# Nanobody substitutions at the interface with the copper chaperone CopZ

The target is the copper chaperone CopZ from Nocardioidaceae.

Target sequence: MMRDTPRTFVGSVVLLLEAPVGRRTAEDLPAAIGALPGIVRCEVDVAAATLVVTAEDPVERADVVAAVERLGCRVRR

Starting nanobody, numbered sequentially along the chain: QVQLVESGGGLVQPGGSLRLSCVDSRSSSNYVLANWYRQAPGKERELVAALIYGDEEYYADSVKGRFTISRDNAKNTVYLQMRDLKPEDTAVYYCNLYLYGYFGPTPWGQGTQVTVSS

Structure prediction before any mutation:
């Protein structure tokens, strides 16, 4: 059973964001995260404060976290 | 070929109960997120429950205390137990699942209709 996002991932993972997630941040996240090499989808849910990131090639969790935090949102898990 | 199949909906009286099932044909134990959504006619699809990494649960305020999400890994099935149903719960219910290591599309299933009416 997967318990948290691995350091390097392929396929779908979920990052939990600190609530509240601003509307502007939620609108900007898919484009910002989708620009990272290897990422094919990014889906945010404001109510659950979840960010699903799907990679077709290995991606570093830290690169995703850095991109999220540049938009002013914190990853709590 | 359908990857997700929702079932268990029906017509119930207010105060009734239903258990919805979501069967995933992908046969994987690496679920990272399981969701239940609902959509009423003329409304946007809304998230009603989520199970994150199998240990953290989310519920929309409108269903807290009445709905419970759960998963049976052996049957590759996710459930939504609905109790004390209300007319505002009337909707088509959809599941979707996210898997570690899988990056293909996750299409919506047909959904299962829940109708709560006197």
């Amino acid at each position: 059973m997967m318990r948290d996002t691995p350091r390097t991932f392929v396929g779908s993972v979920v990052l939990l964001l600190e609530a509240p997630v601003g509307r502007r941040t939620a609108e900007d996240l898919p484009a910002a995260i989708g620009a990272l090499p290897g990422i094919v989808r990014c889906e945010v849910d404001v109510a659950a404060a979840t960010l699903v990131v799907t990679a077709e090639d290995p991606v570093e969790r830290a690169d995703v976290v850095a991109a999220v935090e540049r938009l002013g949102c914190r990853v709590r898990r | 070929q359908v990857q997700l199949v929702e079932s268990g909906g029906g017509l119930v009286q207010p105060g009734g109960s239903l258990r919805l099932s979501c069967v995933d044909s992908r046969s994987s134990s690496n679920y990272v997120l399981a969701n239940w959504y609902r959509q009423a006619p003329g409304k946007e699809r809304e998230l009603v429950a989520a199970l994150i990494y199998g240990d953290e649960e989310y519920y929309a305020d409108s269903v807290k205390g009445r709905f419970t999400i759960s998963r049976d890994n052996a049957k590759n099935t996710v459930y939504l137990q609905m109790r004390d149903l209300k007319p505002e719960d009337t909707a088509v219910y959809y599941c979707n699942l996210y898997l570690y290591g899988y990056f293909g599309p996750t299409p919506w299933g047909q959904g299962t209709q829940v109708t709560v009416s006197s």

All structures and binding effects described here are model predictions, not experimental findings.

## The CDR3 aromatics and the CDR2 loop

The first round makes Y100F in the binder's CDR3, and the variant is predicted to bind far more weakly than the parent sequence, the best design so far. Tyr100 rests against target Met2, Pro6, Phe9 and Val13, whereas phenylalanine only grazes Pro6. Binder Leu99 also loses its backbone hydrogen bond to target Ser12, and new contacts elsewhere do not compensate. The hydroxyl may help seat the ring, and the parent is kept.

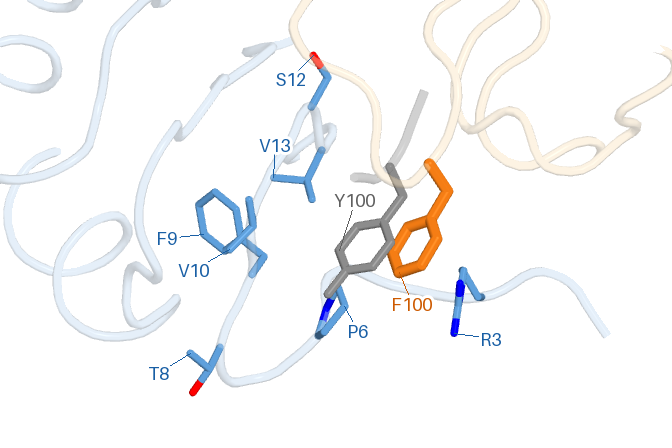
Y100F near target Pro6, Phe9 and Val13, with the old side chain gray, the new one orange and target residues blue. These views use one predicted model apiece and draw its polar contacts as dashes; the text follows the consensus of the predictions, so the two can differ.

G54I and Y58F, placed together in CDR2, favorably shift predicted binding. Gly54 has no stable contact, while Ile54 lies against target Met1 and Arg3 and forms a backbone hydrogen bond with Met2. Phe58 keeps the tyrosine's contacts with target Ala47 and Ala48, and binder Tyr100 gains a hydrogen bond to the target Thr8 backbone. Better coverage of the target's N-terminus is a plausible explanation, but neither substitution is tested alone. Both enter the parent sequence.

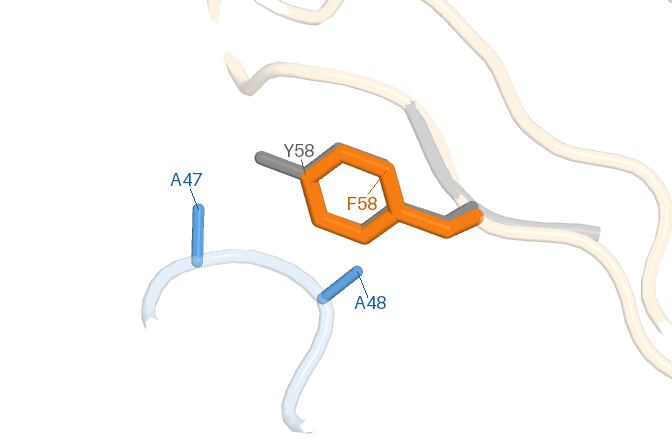
Y58F beside target Ala47 and Ala48.

Pairing Y100F with Y102F in CDR3 brings a predicted loss of binding. Phe100 retains only target Met2, giving up Pro6, Phe9, Val13 and the Thr8 hydrogen bond. Phe102 preserves the backbone bond to target Ser12, but binder Leu99 and Gly101 lose theirs to Ser12 and Val10. This again suggests a role for the Tyr100 hydroxyl, although the contacts do not explain why the pair costs less than Y100F did alone in the earlier parent. Neither is retained.

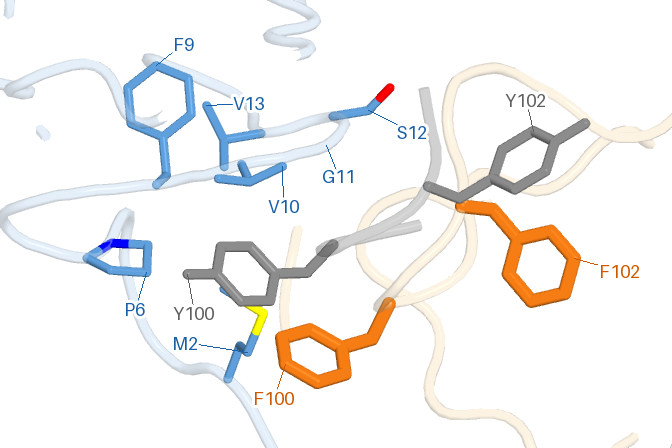
Y100F and Y102F with target Met2, Pro6 and Phe9 through Val13.

## CDR1 and CDR3 along the target's N-terminal segment

The Y31T variant, altered in CDR1, shows improved predicted binding. Tyr31 leans on target Met1, whereas the smaller threonine only brushes Met1 and Met2. Binder Ser29 gains a backbone hydrogen bond to target Met2 and binder Phe103 reaches Val10, while binder Tyr102 loses its backbone bond to Ser12. Removing the ring may let CDR1 settle against the target's main chain. Y31T joins the parent sequence.

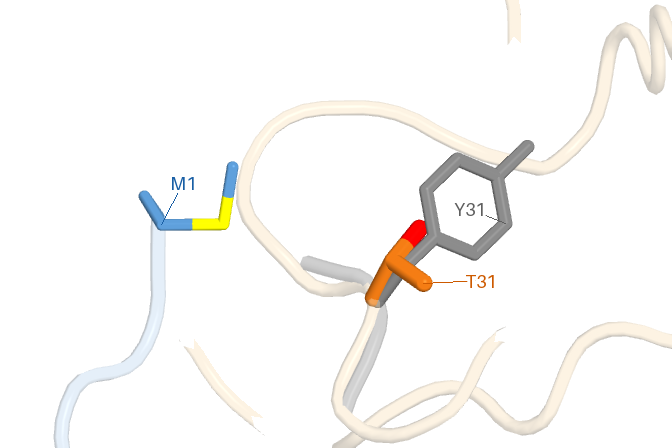
Y31T next to target Met1.

With Y102L in CDR3, the variant is expected to bind much more weakly than the parent. Tyr102 makes only glancing contact with target Gly11, Ser12 and Thr54. Leu102 hydrogen-bonds to Ser12 through its backbone, but binder Ser29 loses its bond to target Met2 and binder Val32 leaves Ser12 and Val13. The local gain appears to come at the expense of CDR1, and Tyr102 stays.

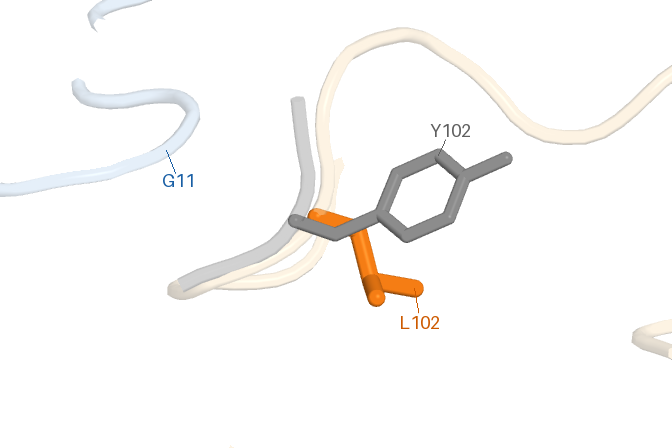
Y102L near target Gly11.

Placing Y100I in CDR3 shifts predicted binding very unfavorably. No reliable complex is obtained, so there are no new contacts to compare. A short, branched side chain probably cannot span target Met2, Pro6, Phe9 and Val13 as tyrosine does, and it has no hydroxyl for Thr8. The substitution is discarded.

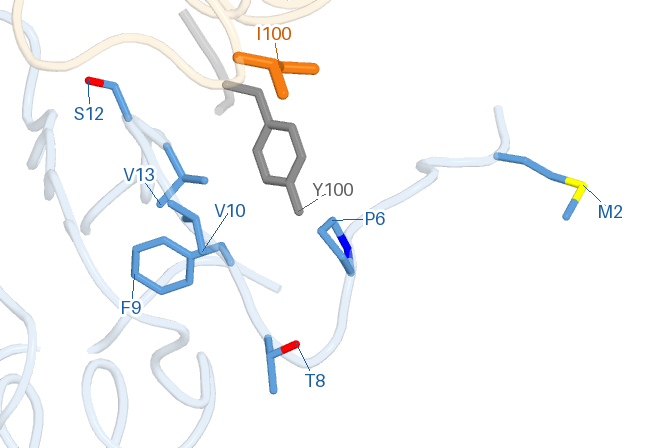
Y100I among target Met2, Pro6, Thr8, Phe9 and Val13.

For Y102T in CDR3, the computed consequence is a loss of binding, milder than with leucine. Thr102 likewise replaces the tyrosine's light contacts with backbone hydrogen bonding to target Ser12, and binder Ser29 and Val32 lose the same contacts. Binder Asn73 newly meets target Met1, and binder Phe103 adds Gly11 and Thr54, which may soften the loss. The parent is unchanged.

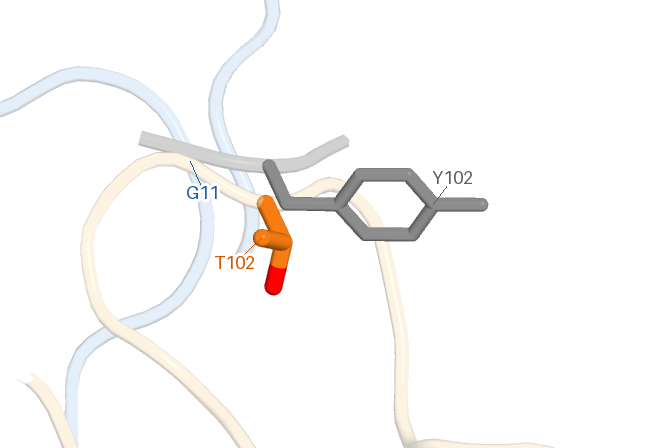
Y102T near target Gly11.

## The CDR loops on the target's sheet

The V32R variant, altered in CDR1, shows sharply reduced predicted binding. Val32 nestles among target Met2, Ser12, Val13 and Val14, while the arginine variant has no dependable pose. A long, charged side chain is probably too large and too polar for this mostly hydrophobic site, so Val32 remains.

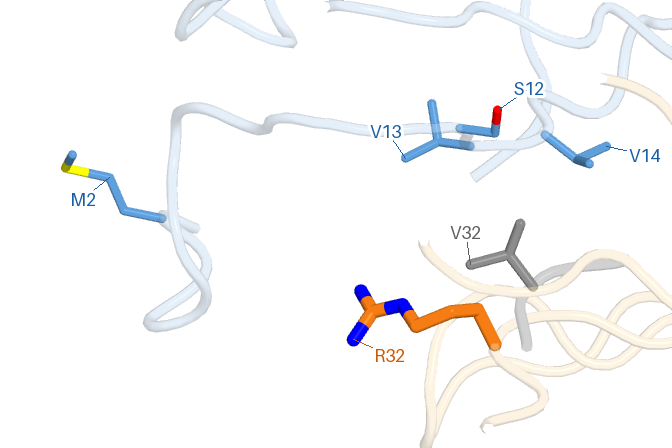
V32R with target Met2, Ser12, Val13 and Val14.

Combining L33Y in CDR1 with F103S in CDR3 gives a variant predicted to bind far more weakly, with no well-defined complex. In the parent, Leu33 touches target Val14, and Phe103 covers Val10, Ala55 and Glu56 while its backbone hydrogen-bonds to Arg41. Tyrosine may crowd the first site and serine may leave the second uncovered, but their effects cannot be separated. Both are dropped.

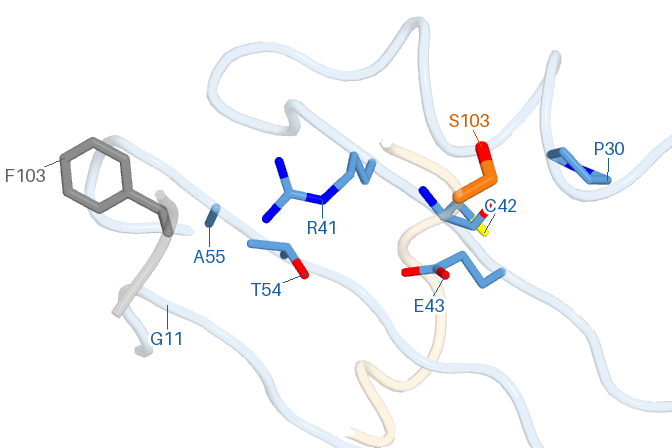
F103S near target Arg41, Thr54 and Ala55, with the variant overlaid on the earlier design's pose.

F58M in CDR2 moves predicted binding strongly downward. Phe58 lies against both Ala47 and Ala48 in a target loop, whereas methionine reaches only Ala48. Binder Glu56 also loses contact with target Leu16. A flat ring, whether tyrosine or phenylalanine, seems to cover this patch better than a flexible chain, and Phe58 is kept.

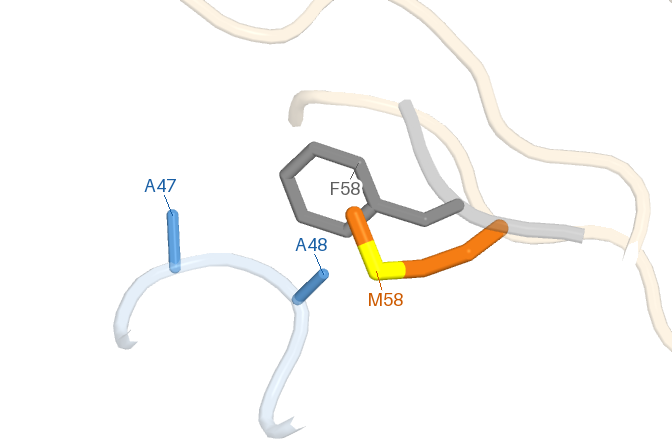
F58M beside target Ala47 and Ala48.

Y53L in CDR2 carries a large predicted loss, and the variant cannot be placed reliably on the target. Tyr53 contacts target Met2, Arg3, Asp4 and Val14, and hydrogen-bonds to Thr5 and the Val14 backbone. Leucine offers neither the broad ring nor the hydroxyl, so it probably cannot bridge the N-terminal tail and the strand. Tyr53 stays.

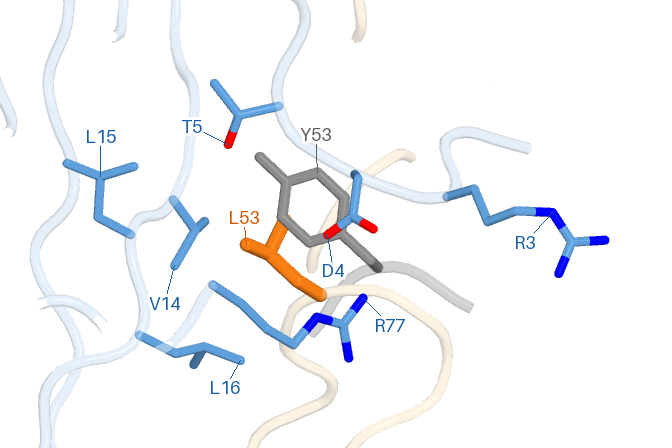
L53 of the Y53L variant near target Arg3, Asp4, Thr5 and Val14, overlaid on the earlier design's pose.

The L33A variant, altered in CDR1, shows greatly reduced predicted binding and no trustworthy pose. Leu33 meets target Val14, which alanine is probably too short to reach. Together with the tyrosine variant, this suggests a need for a mid-sized hydrophobic residue, although only alanine is tested alone. The parent keeps Leu33.

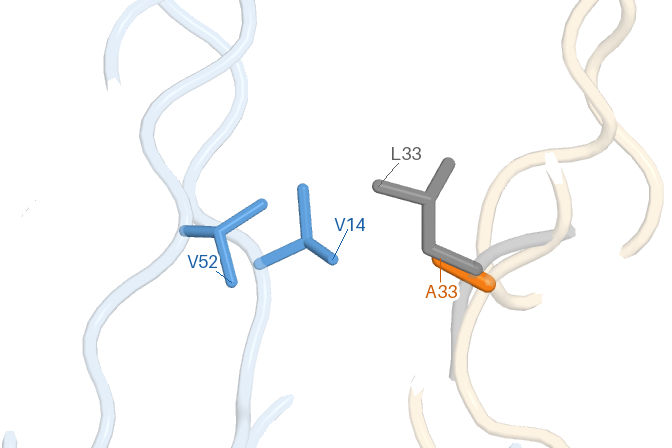
L33A near target Val14 and Val52, with the variant overlaid on the earlier design's pose.

## CDR3 and its neighbors at the strand edge

With T31S in CDR1 and Y100T in CDR3, the variant is expected to bind far more weakly. The pose shifts, and neither new residue holds a stable contact. The light touch of Thr31 on target Met1 and Met2 disappears, along with the entire Tyr100 network, and binder Ser29 and Val32 also lose contacts. The other Tyr100 variants make Y100T the likelier cause, but a contribution from T31S is not excluded. Neither is carried forward.

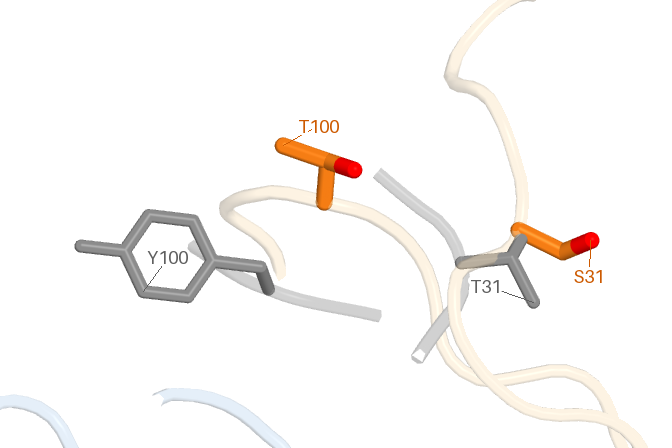
Y100T and T31S, with the old binder overlaid on the new pose and no target residue close enough to be drawn.

Introducing F103Y into CDR3 shifts predicted binding very unfavorably. Tyr103 keeps target Val10, Glu56 and the backbone bond to Arg41, and exchanges Ala55 for Gly11 and Thr54. As with Y102L and Y102T, binder residue 102 gains backbone bonding to target Ser12 while binder Ser29 loses Met2 and binder Val32 loses Ser12 and Val13. The added hydroxyl makes no hydrogen bond to the target and may nudge the binder into this less favorable arrangement. Phe103 remains.

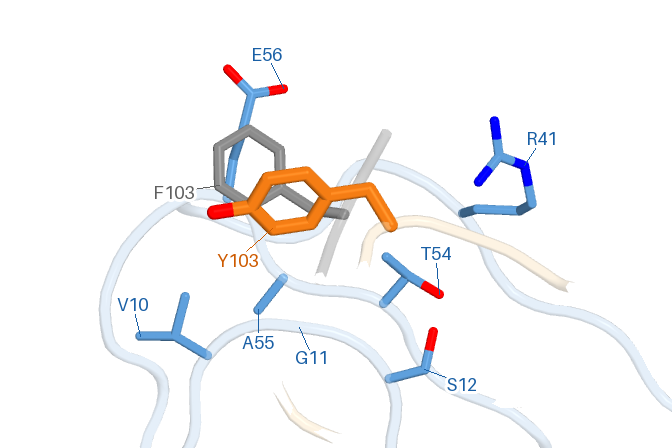
F103Y with target Val10, Gly11, Arg41, Thr54, Ala55 and Glu56.

The computed effect of Y98R in CDR3 is a large loss, with no credible bound arrangement. Tyr98 lies over target Ser12, Glu43 and Val52 and hydrogen-bonds to Glu43. Arginine could in principle form a salt bridge with that glutamate, but the site appears to need the ring's shape and nonpolar surface. The substitution is not kept.

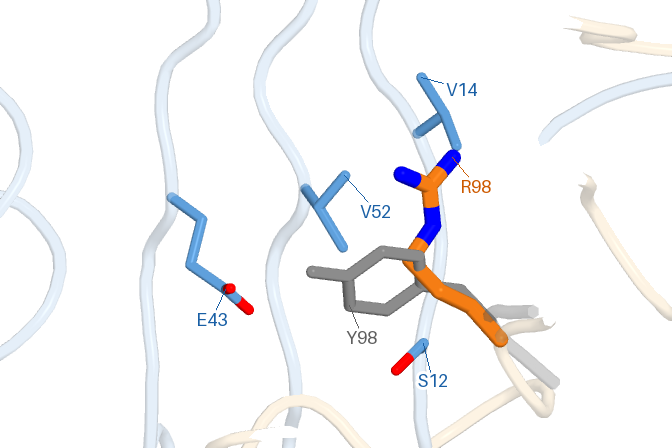
Y98R near target Ser12, Glu43 and Val52, with the variant overlaid on the earlier design's pose.

The G101P variant, altered in CDR3, shows much weaker predicted binding and no reliable pose. Gly101 forms a backbone hydrogen bond with target Val10. Proline lacks an amide hydrogen and restricts the backbone, either of which could disrupt that pairing. Gly101 is retained.

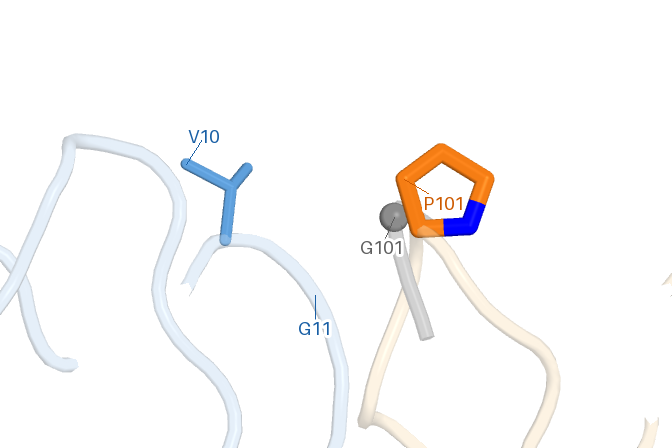
G101P near target Val10 and Gly11, with the variant overlaid on the earlier design's pose.

## The interface as a whole

The best design carries Y31T, G54I and Y58F. It is predicted to bind far better than the starting nanobody, and its interface is modelled with confidence.

Final sequence: QVQLVESGGGLVQPGGSLRLSCVDSRSSSNTVLANWYRQAPGKERELVAALIYIDEEFYADSVKGRFTISRDNAKNTVYLQMRDLKPEDTAVYYCNLYLYGYFGPTPWGQGTQVTVSS

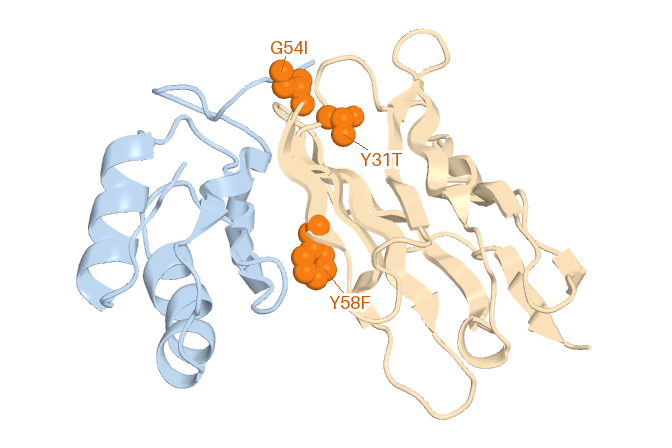
The final complex, with the target pale blue, the binder pale orange and side chains that differ from the start shown as orange spheres.

The predictions favor a binder that holds both the target's N-terminal tail and the strand containing Ser12 to Val14. Binder Ser29 and Ile54 pair with the backbone of target Met2, while binder Gly101 and Leu99 pair with target Val10 and Ser12. Binder positions 53, 98 and 100 favor tyrosine, which combines ring contacts with hydrogen bonding, and position 102 also does best as tyrosine despite its light contact.

Elsewhere on the binder, the predictions favor compact hydrophobic residues at 32 and 33 against target Val14, threonine over tyrosine at 31, an aromatic ring at 58 and phenylalanine at 103. Binder Asp55 and Glu56 form salt bridges with the target's C-terminal arginines, though neither is varied.

The predictions disfavor arginine at binder positions 32 and 98, proline at 101, and smaller replacements for Leu33, Tyr53 or Tyr100. They also disfavor changes at 102 or 103 that gain hydrogen bonds to target Ser12 while loosening CDR1's hold on the target.